Engineer: The target is a helix-turn-helix transcriptional regulator from Lactobacillales.

Target sequence: MTTWKKFKKSITSIPEDEMTIIDTLSYLQSERIRRGISQKYLAEKIGMKQPQLAKIERMESVPSLTTLNRYAHGLGLEIRMQIIPESKLTSN

Starting minibinder: SNNMSPAQKEAVKILRKIIEKAFKDFKEEMKEVVEEYGEEVKELVKEIINYSEIQFKLLFKRLAKIL

Predicted complex (target, then binder):
């Protein structure tokens, strides 16, 4: 495990759901950049103003699942969620 | 934010140094991967670093806001 992954795992002051949102948004943003898609183009494609998308990408507030889904669909991606029994997450 | 006390500003500076150190060490680890495995992994490593850099910026911003 890299030192970066170890550091991220040590963070307890950010709720786990917010950590997941950061990871998701980071992936989506990296995909937009990798594909050479501008904020303006993506914002228009998903029905949003560019300044609003810029605020989302800076995470000025925690984006909703609806917002993340719109972002993903604009890139032709789908967010899928899985519900698993808590007993399968840990032996305790 | 502009509302931080002097103590809060100092804590944010320390937090930034800790996070920057962790990310710098990570990039050095990735450089070693490229040196060891060569051209085959170079583009994958670049993608990993780019993704992780965005994570770094968002994590720092969120942690600084909590303080």
């Amino acid at each position: 495990m890299t030192t970066w992954k170890k550091f991220k795992k040590s963070i307890t002051s950010i709720p786990e759901d917010e950590m997941t949102i950061i990871d998701t948004l980071s992936y989506l943003q990296s995909e937009r950049i990798r594909r050479g898609i501008s904020q303006k183009y993506l914002a228009e494609k998903i029905g949003m103003k560019q300044p609003q998308l810029a605020k989302i990408e800076r995470m000025e507030s925690v984006p909703s699942l609806t917002t993340l889904n719109r972002y993903a669909h604009g890139l032709g991606l789908e967010i899928r969620m899985q519900i698993i029994p808590e007993s399968k997450l840990t032996s305790n | 934010s502009n509302n931080m006390s002097p103590a809060q500003k100092e804590a944010v500076k320390i937090l930034r140094k800790i996070i920057e150190k962790a990310f710098k060490d990570f990039k050095e680890e990735m450089k070693e991967v490229v040196e060891e495995y060569g051209e085959e992994v170079k583009e994958l490593v670049k993608e990993i670093i780019n993704y992780s850099e965005i994570q770094f910026k968002l994590l720092f911003k969120r942690l600084a806001k909590i303080l």

Analyst: All structures and binding effects here come from computation, not measurement.

Engineer: Does changing binder Ser52 to Val, in helix 2, leave binding intact?

Analyst: No, it impairs predicted binding. Neither design has a reliable bound structure, so contacts cannot say why. The starting design remains the baseline, the best so far, on which the next step builds.

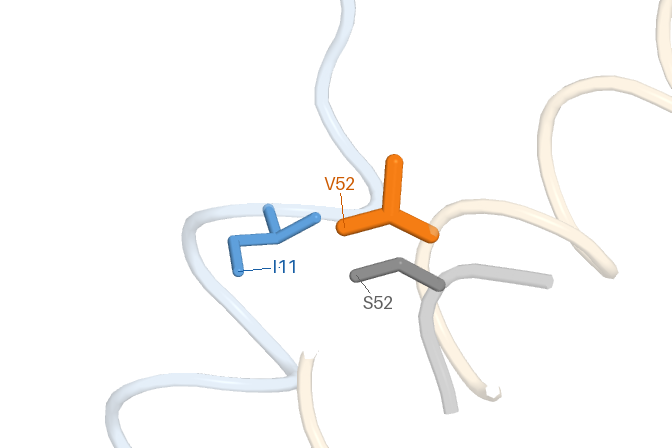
Ser52 to Val near target Ile11, with the old binder laid onto the new pose, the old side chain gray, the new one orange and target residues blue. Here and below, any dashes link polar atoms that lie close in one sampled model; the discussion ignores those that don't recur across predictions.

Engineer: Is the binder improved by Ile66 to Gln, near the end of helix 2?

Analyst: It appears so in the predictions. The binder now settles into a defined position, with Gln66 hydrogen bonding to the backbone and side chain of target Ser13. Isoleucine's side chain cannot make such bonds, which probably explains the gain. Gln66 joins the baseline.

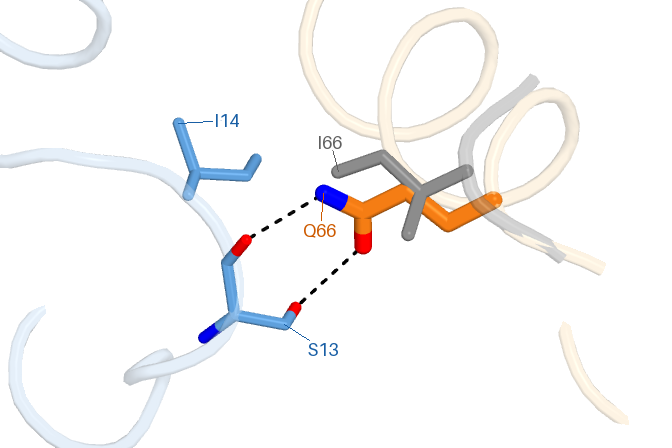
Ile66 to Gln beside target Ser13 and Ile14.

Engineer: Does Lys61 to Tyr, also in helix 2, represent an improvement?

Analyst: No, a large predicted regression. Lys61 lies against target Arg58 and Glu60. Tyrosine removes a positive charge near that arginine, yet the binder can no longer be placed reliably. The rigid ring may be too bulky here.

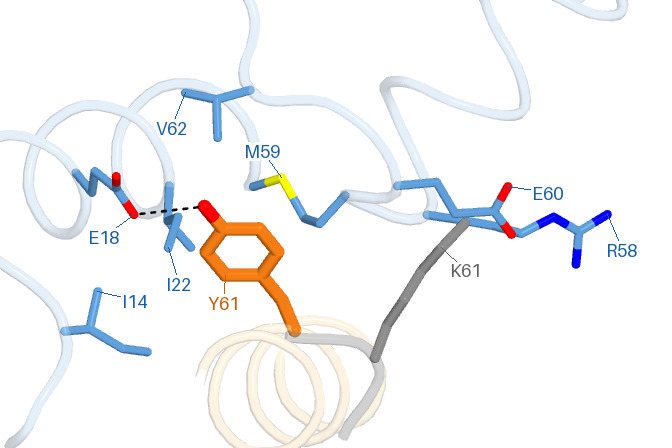
Lys61 to Tyr with target Arg58, Met59 and Glu60.

Engineer: After Ile54 to Val, in helix 2, does the binder attach better?

Analyst: No, it is modelled to attach about as before. Valine keeps the contacts with target Ser26 and Gln29 but loses Ser30, while binder Arg62 gains a hydrogen bond to the target's Met59 backbone. The baseline keeps Ile54.

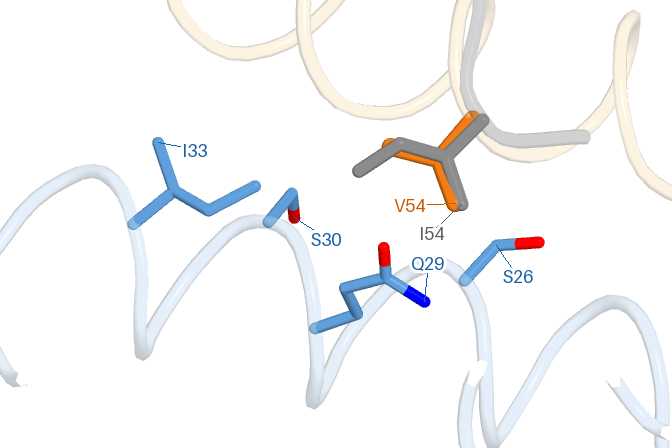
Ile54 to Val with target Ser26, Gln29 and Ser30.

Engineer: Does Ser52 to Arg leave binding intact?

Analyst: Yes, and it greatly improves predicted binding. Serine only grazes target Trp4, whereas arginine rests against it, plausibly because a long, cationic side chain suits an aromatic ring. The surroundings shift too: binder Ile19, Ala22 and Phe23 leave Trp4 as Gln55 meets it, binder Phe56 reaches target Phe7, and binder Tyr51 hydrogen bonds to the target's Asp23 backbone. Arg52 is carried forward.

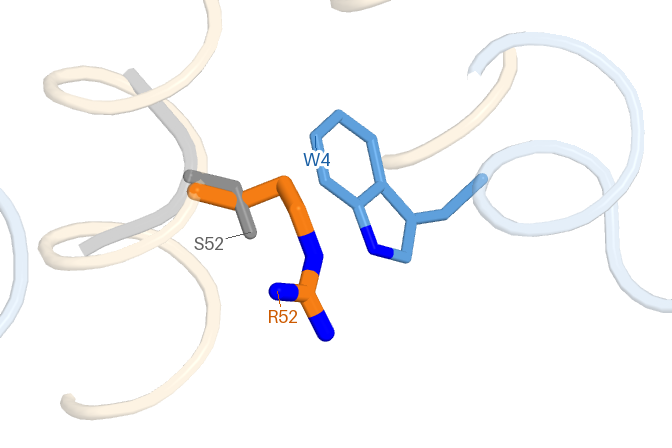
Ser52 to Arg beside target Trp4.

Engineer: Is this new baseline improved by Arg52 to Val?

Analyst: It appears not; predicted binding worsens sharply, and no dependable complex emerges. Valine is probably too short to replace arginine against target Trp4, and its branching suits helices poorly, which could explain why it also trails serine.

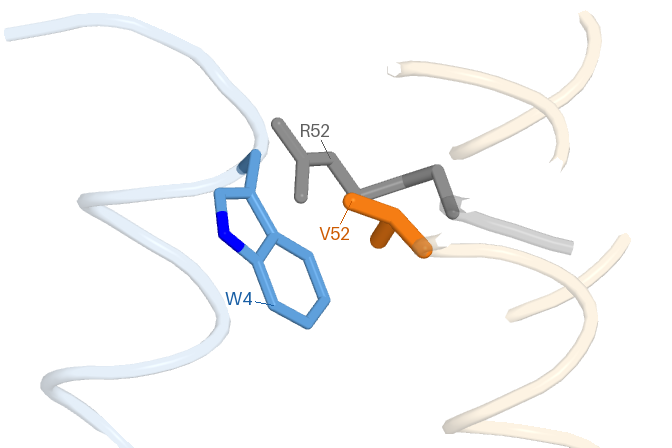
Arg52 to Val, laid onto the earlier pose, beside target Trp4.

Engineer: Does the Ile54 to His variant represent an improvement?

Analyst: No, a large computed regression, with the binder's placement uncertain. A polar ring may fit badly where isoleucine nestles against target Ser26, Gln29 and Ser30.

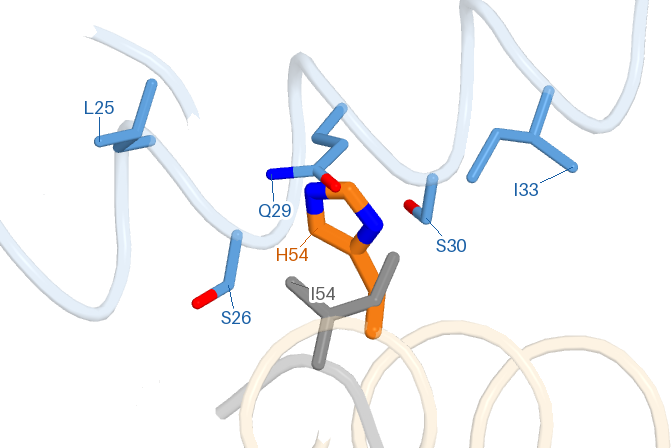
Ile54 to His, laid onto the earlier pose, near target Ser26, Gln29 and Ser30.

Engineer: After Leu59 to Gln, in helix 2, does the binder attach better?

Analyst: No, it is predicted to attach far less well. Leucine sits among target Trp4, Ile11, Met19 and Ile22, while the variant has no clear binding mode. Burying a polar amide in that hydrophobic patch is probably costly.

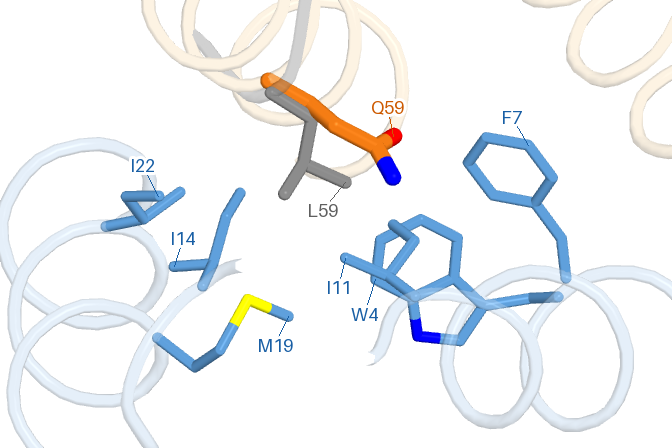
Leu59 to Gln, laid onto the earlier pose, among target Trp4, Ile11, Met19 and Ile22.

Engineer: Does Arg62 to Ala, in helix 2, leave binding intact?

Analyst: Yes, predicted binding is essentially untouched. Arginine's salt bridge to target Glu18 and its contacts with Met59 disappear. Alanine touches target Ile14 instead, and binder Lys65 takes over hydrogen bonding to the Met59 backbone, perhaps compensating. The baseline keeps Arg62.

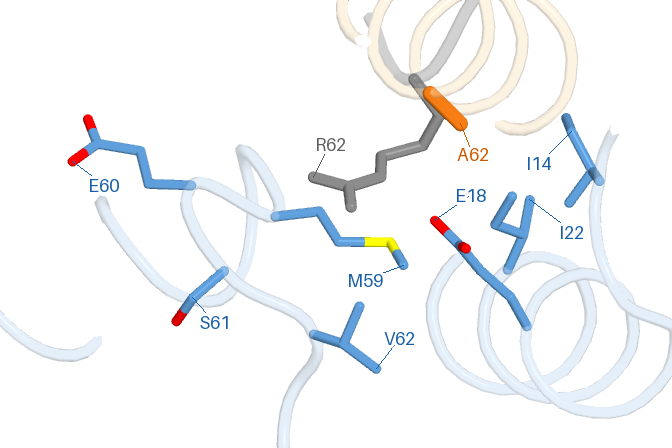
Arg62 to Ala with target Ile14, Glu18 and Met59.

Engineer: Is the binder improved by Ile54 to Arg?

Analyst: It appears not; modelled binding worsens greatly, leaving no trustworthy structure. Like histidine, arginine may be too large and polar for isoleucine's place against target Ser26, Gln29 and Ser30.

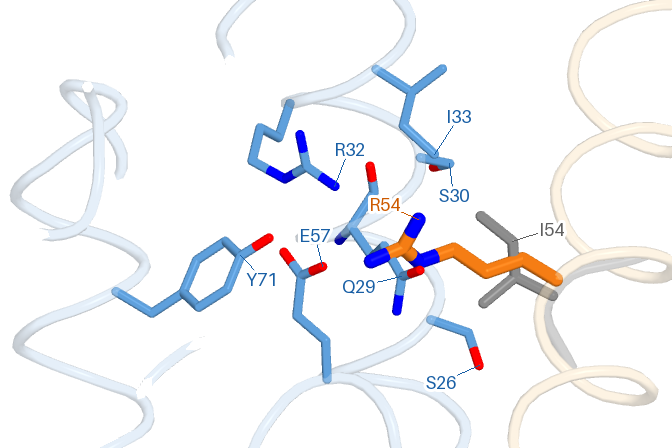
Ile54 to Arg, laid onto the earlier pose, near target Ser26, Gln29 and Ser30.

Engineer: Does Lys61 to Asn represent an improvement?

Analyst: Yes, a predicted improvement. In this baseline lysine only brushes target Arg58, Met59 and Glu60, whereas asparagine hydrogen bonds to the Arg58 backbone. Further hydrogen bonds link the binder's Gln55 backbone to target Ser26, and binder Arg62 to the target's Glu60 backbone. A short, neutral amide seems to allow a closer fit. Asn61 is kept.

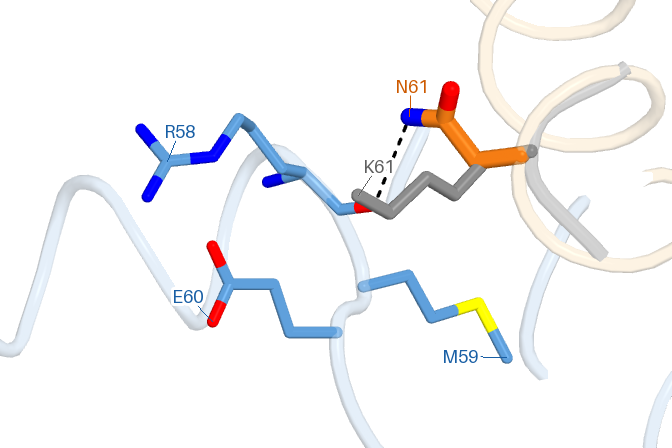
Lys61 to Asn with target Arg58, Met59 and Glu60.

Engineer: After Ile19 to Phe, in helix 1, does the binder attach better?

Analyst: No, it is expected to attach about as before. Both side chains lean on target Phe7, so either apparently serves, although binder Leu59 loses contact with target Trp4. Ile19 stays.

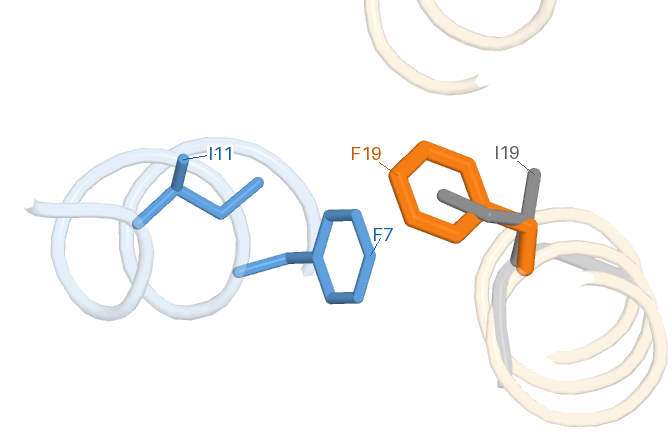
Ile19 to Phe near target Phe7 and Ile11.

Engineer: With Arg52 and Asn61 now in place, does Ile54 to Val leave binding intact?

Analyst: Yes, computed binding is essentially untouched. Valine again holds target Ser26 and Gln29 and gives up Ser30, suggesting that contact matters little. Ile54 stays.

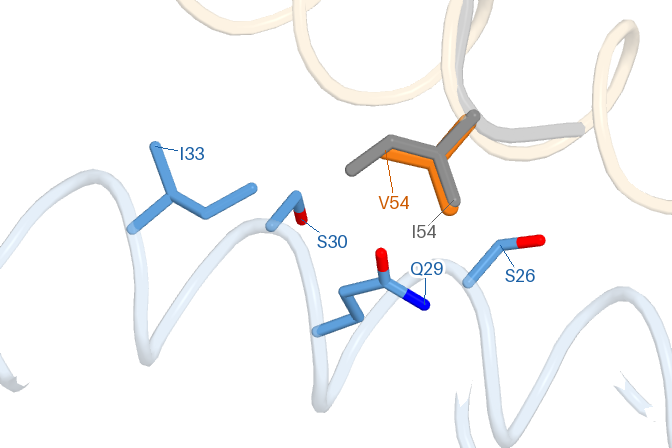
Ile54 to Val with target Ser26, Gln29 and Ser30.

Engineer: Is the binder improved by Phe26 to Lys, in helix 1?

Analyst: It appears not; predicted binding is far worse. Phenylalanine lies against target Trp4, and with lysine the complex becomes uncertain. A flexible, charged chain probably cannot replace this aromatic packing.

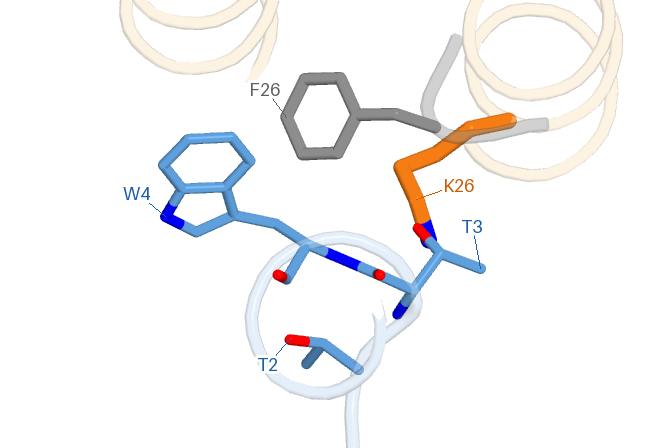
Phe26 to Lys, laid onto the earlier pose, near target Thr2, Thr3 and Trp4.

Engineer: Does Phe56 to Ser, in helix 2, represent an improvement?

Analyst: No, a predicted regression. Phenylalanine spans target Trp4 and Phe7, while serine reaches only Trp4. Binder Ala22 and Gln55 gain contacts, but hydrogen bonds from binder Tyr51 to target Asp23 and binder Gln55 to target Ser26 vanish, and binder Leu58 leaves target Met59. The large ring may help seat the whole helix.

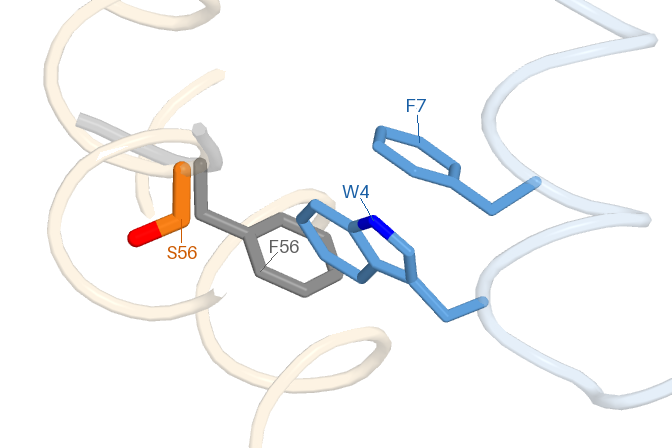
Phe56 to Ser beside target Trp4 and Phe7.

Engineer: After Gln66 to Glu, does the binder attach better?

Analyst: No, it is modelled to attach less well. Glutamate keeps the hydrogen bond to the target's Ser13 side chain but loses the one to its backbone, probably because it lacks glutamine's donor group. Binder Leu58 and Arg62 also lose hold of target Met59.

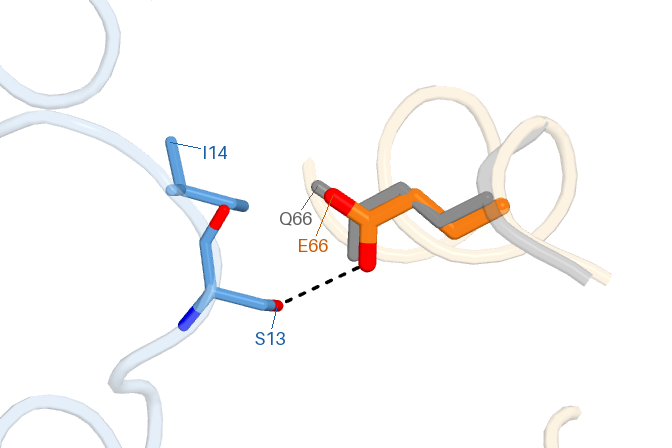
Gln66 to Glu beside target Ser13 and Ile14.

Engineer: Does Glu47 to Asp, in helix 2, leave binding intact?

Analyst: Yes, predicted binding is essentially untouched. Both acids only skim target Arg34, so shortening the chain presumably changes little. Glu47 stays.

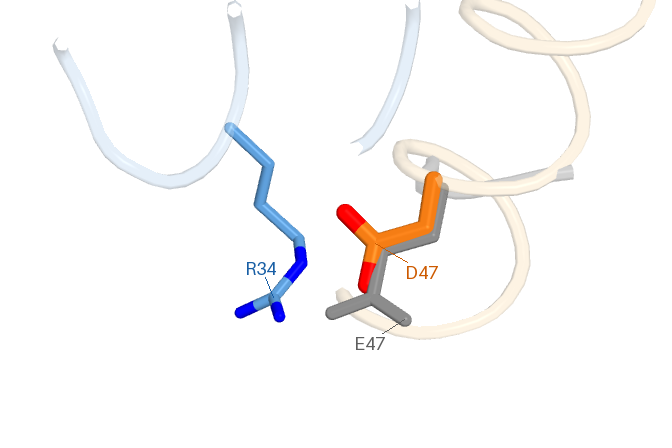
Glu47 to Asp near target Arg34.

Engineer: Is the binder improved by Glu29 to Leu, in helix 1?

Analyst: It appears not; computed binding worsens. Glutamate rests on target Thr2 and Thr3 and hydrogen bonds to Thr3's backbone and side chain. Leucine hardly reaches Thr3, and binder Phe26 loses target Trp4. Those bonds may hold the target's N-terminus in place.

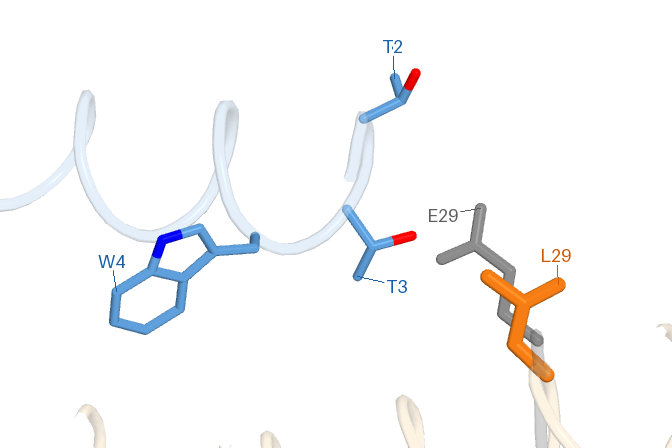
Glu29 to Leu with target Thr2, Thr3 and Trp4.

Engineer: Does the Arg62 to Trp substitution represent an improvement?

Analyst: No, a large predicted regression. Tryptophan contacts target Ile14, Pro15, Glu18 and Ile22, but trades the Glu18 salt bridge for a hydrogen bond and loses the backbone bonds to Met59 and Glu60. Binder Gln55, Leu58 and Gln66 also lose contacts. Since alanine is tolerated, bulk that displaces neighbors is the likelier cause.

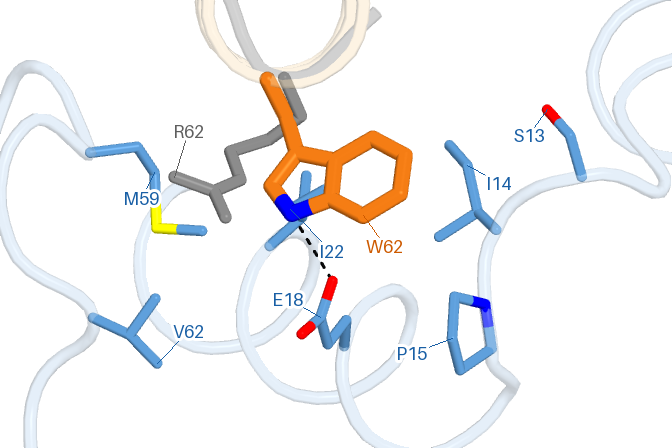
Arg62 to Trp among target Ile14, Pro15, Glu18 and Ile22.

Engineer: Which design ranks best overall?

Analyst: The one combining Ser52 to Arg, Lys61 to Asn and Ile66 to Gln. It is predicted to bind far better than the start, with a confidently modelled interface.

Final sequence: SNNMSPAQKEAVKILRKIIEKAFKDFKEEMKEVVEEYGEEVKELVKEIINYREIQFKLLFNRLAKQL

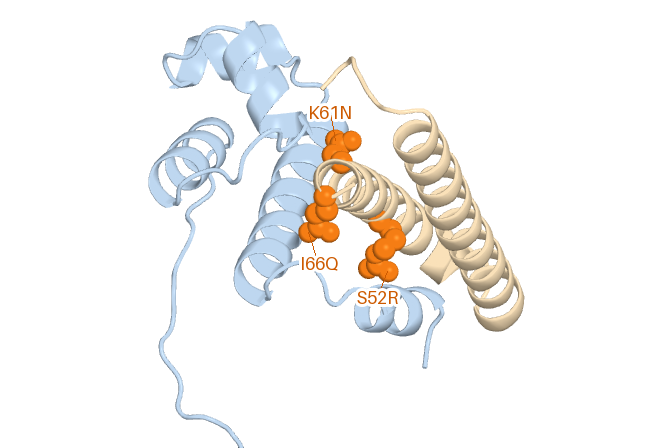
The whole final complex, with the target pale blue, the binder pale orange and side chains that differ from the start as orange spheres.

Engineer: What does this target want from a binder?

Analyst: The predictions favor a well-packed core edged by hydrogen bonds. Binder Phe26, Arg52, Phe56 and Leu59 surround target Trp4, with aromatic rings preferred at 26 and 56, arginine's reach at 52, and a hydrophobic side chain at 59. Position 54 suits a compact nonpolar residue, Ile or Val. At the edges, binder Glu29, Asn61 and Gln66 supply polar groups that bond to the target backbone at Thr3, Arg58 and Ser13, respectively. There is some latitude for Phe at 19, Asp at 47 and Ala at 62.

The predictions disfavor bulky rings at 61 and 62, large polar residues at 54, Val at 52, polar replacements at 26, 56 and 59, and substitutions that give up hydrogen bonds at 29 or 66.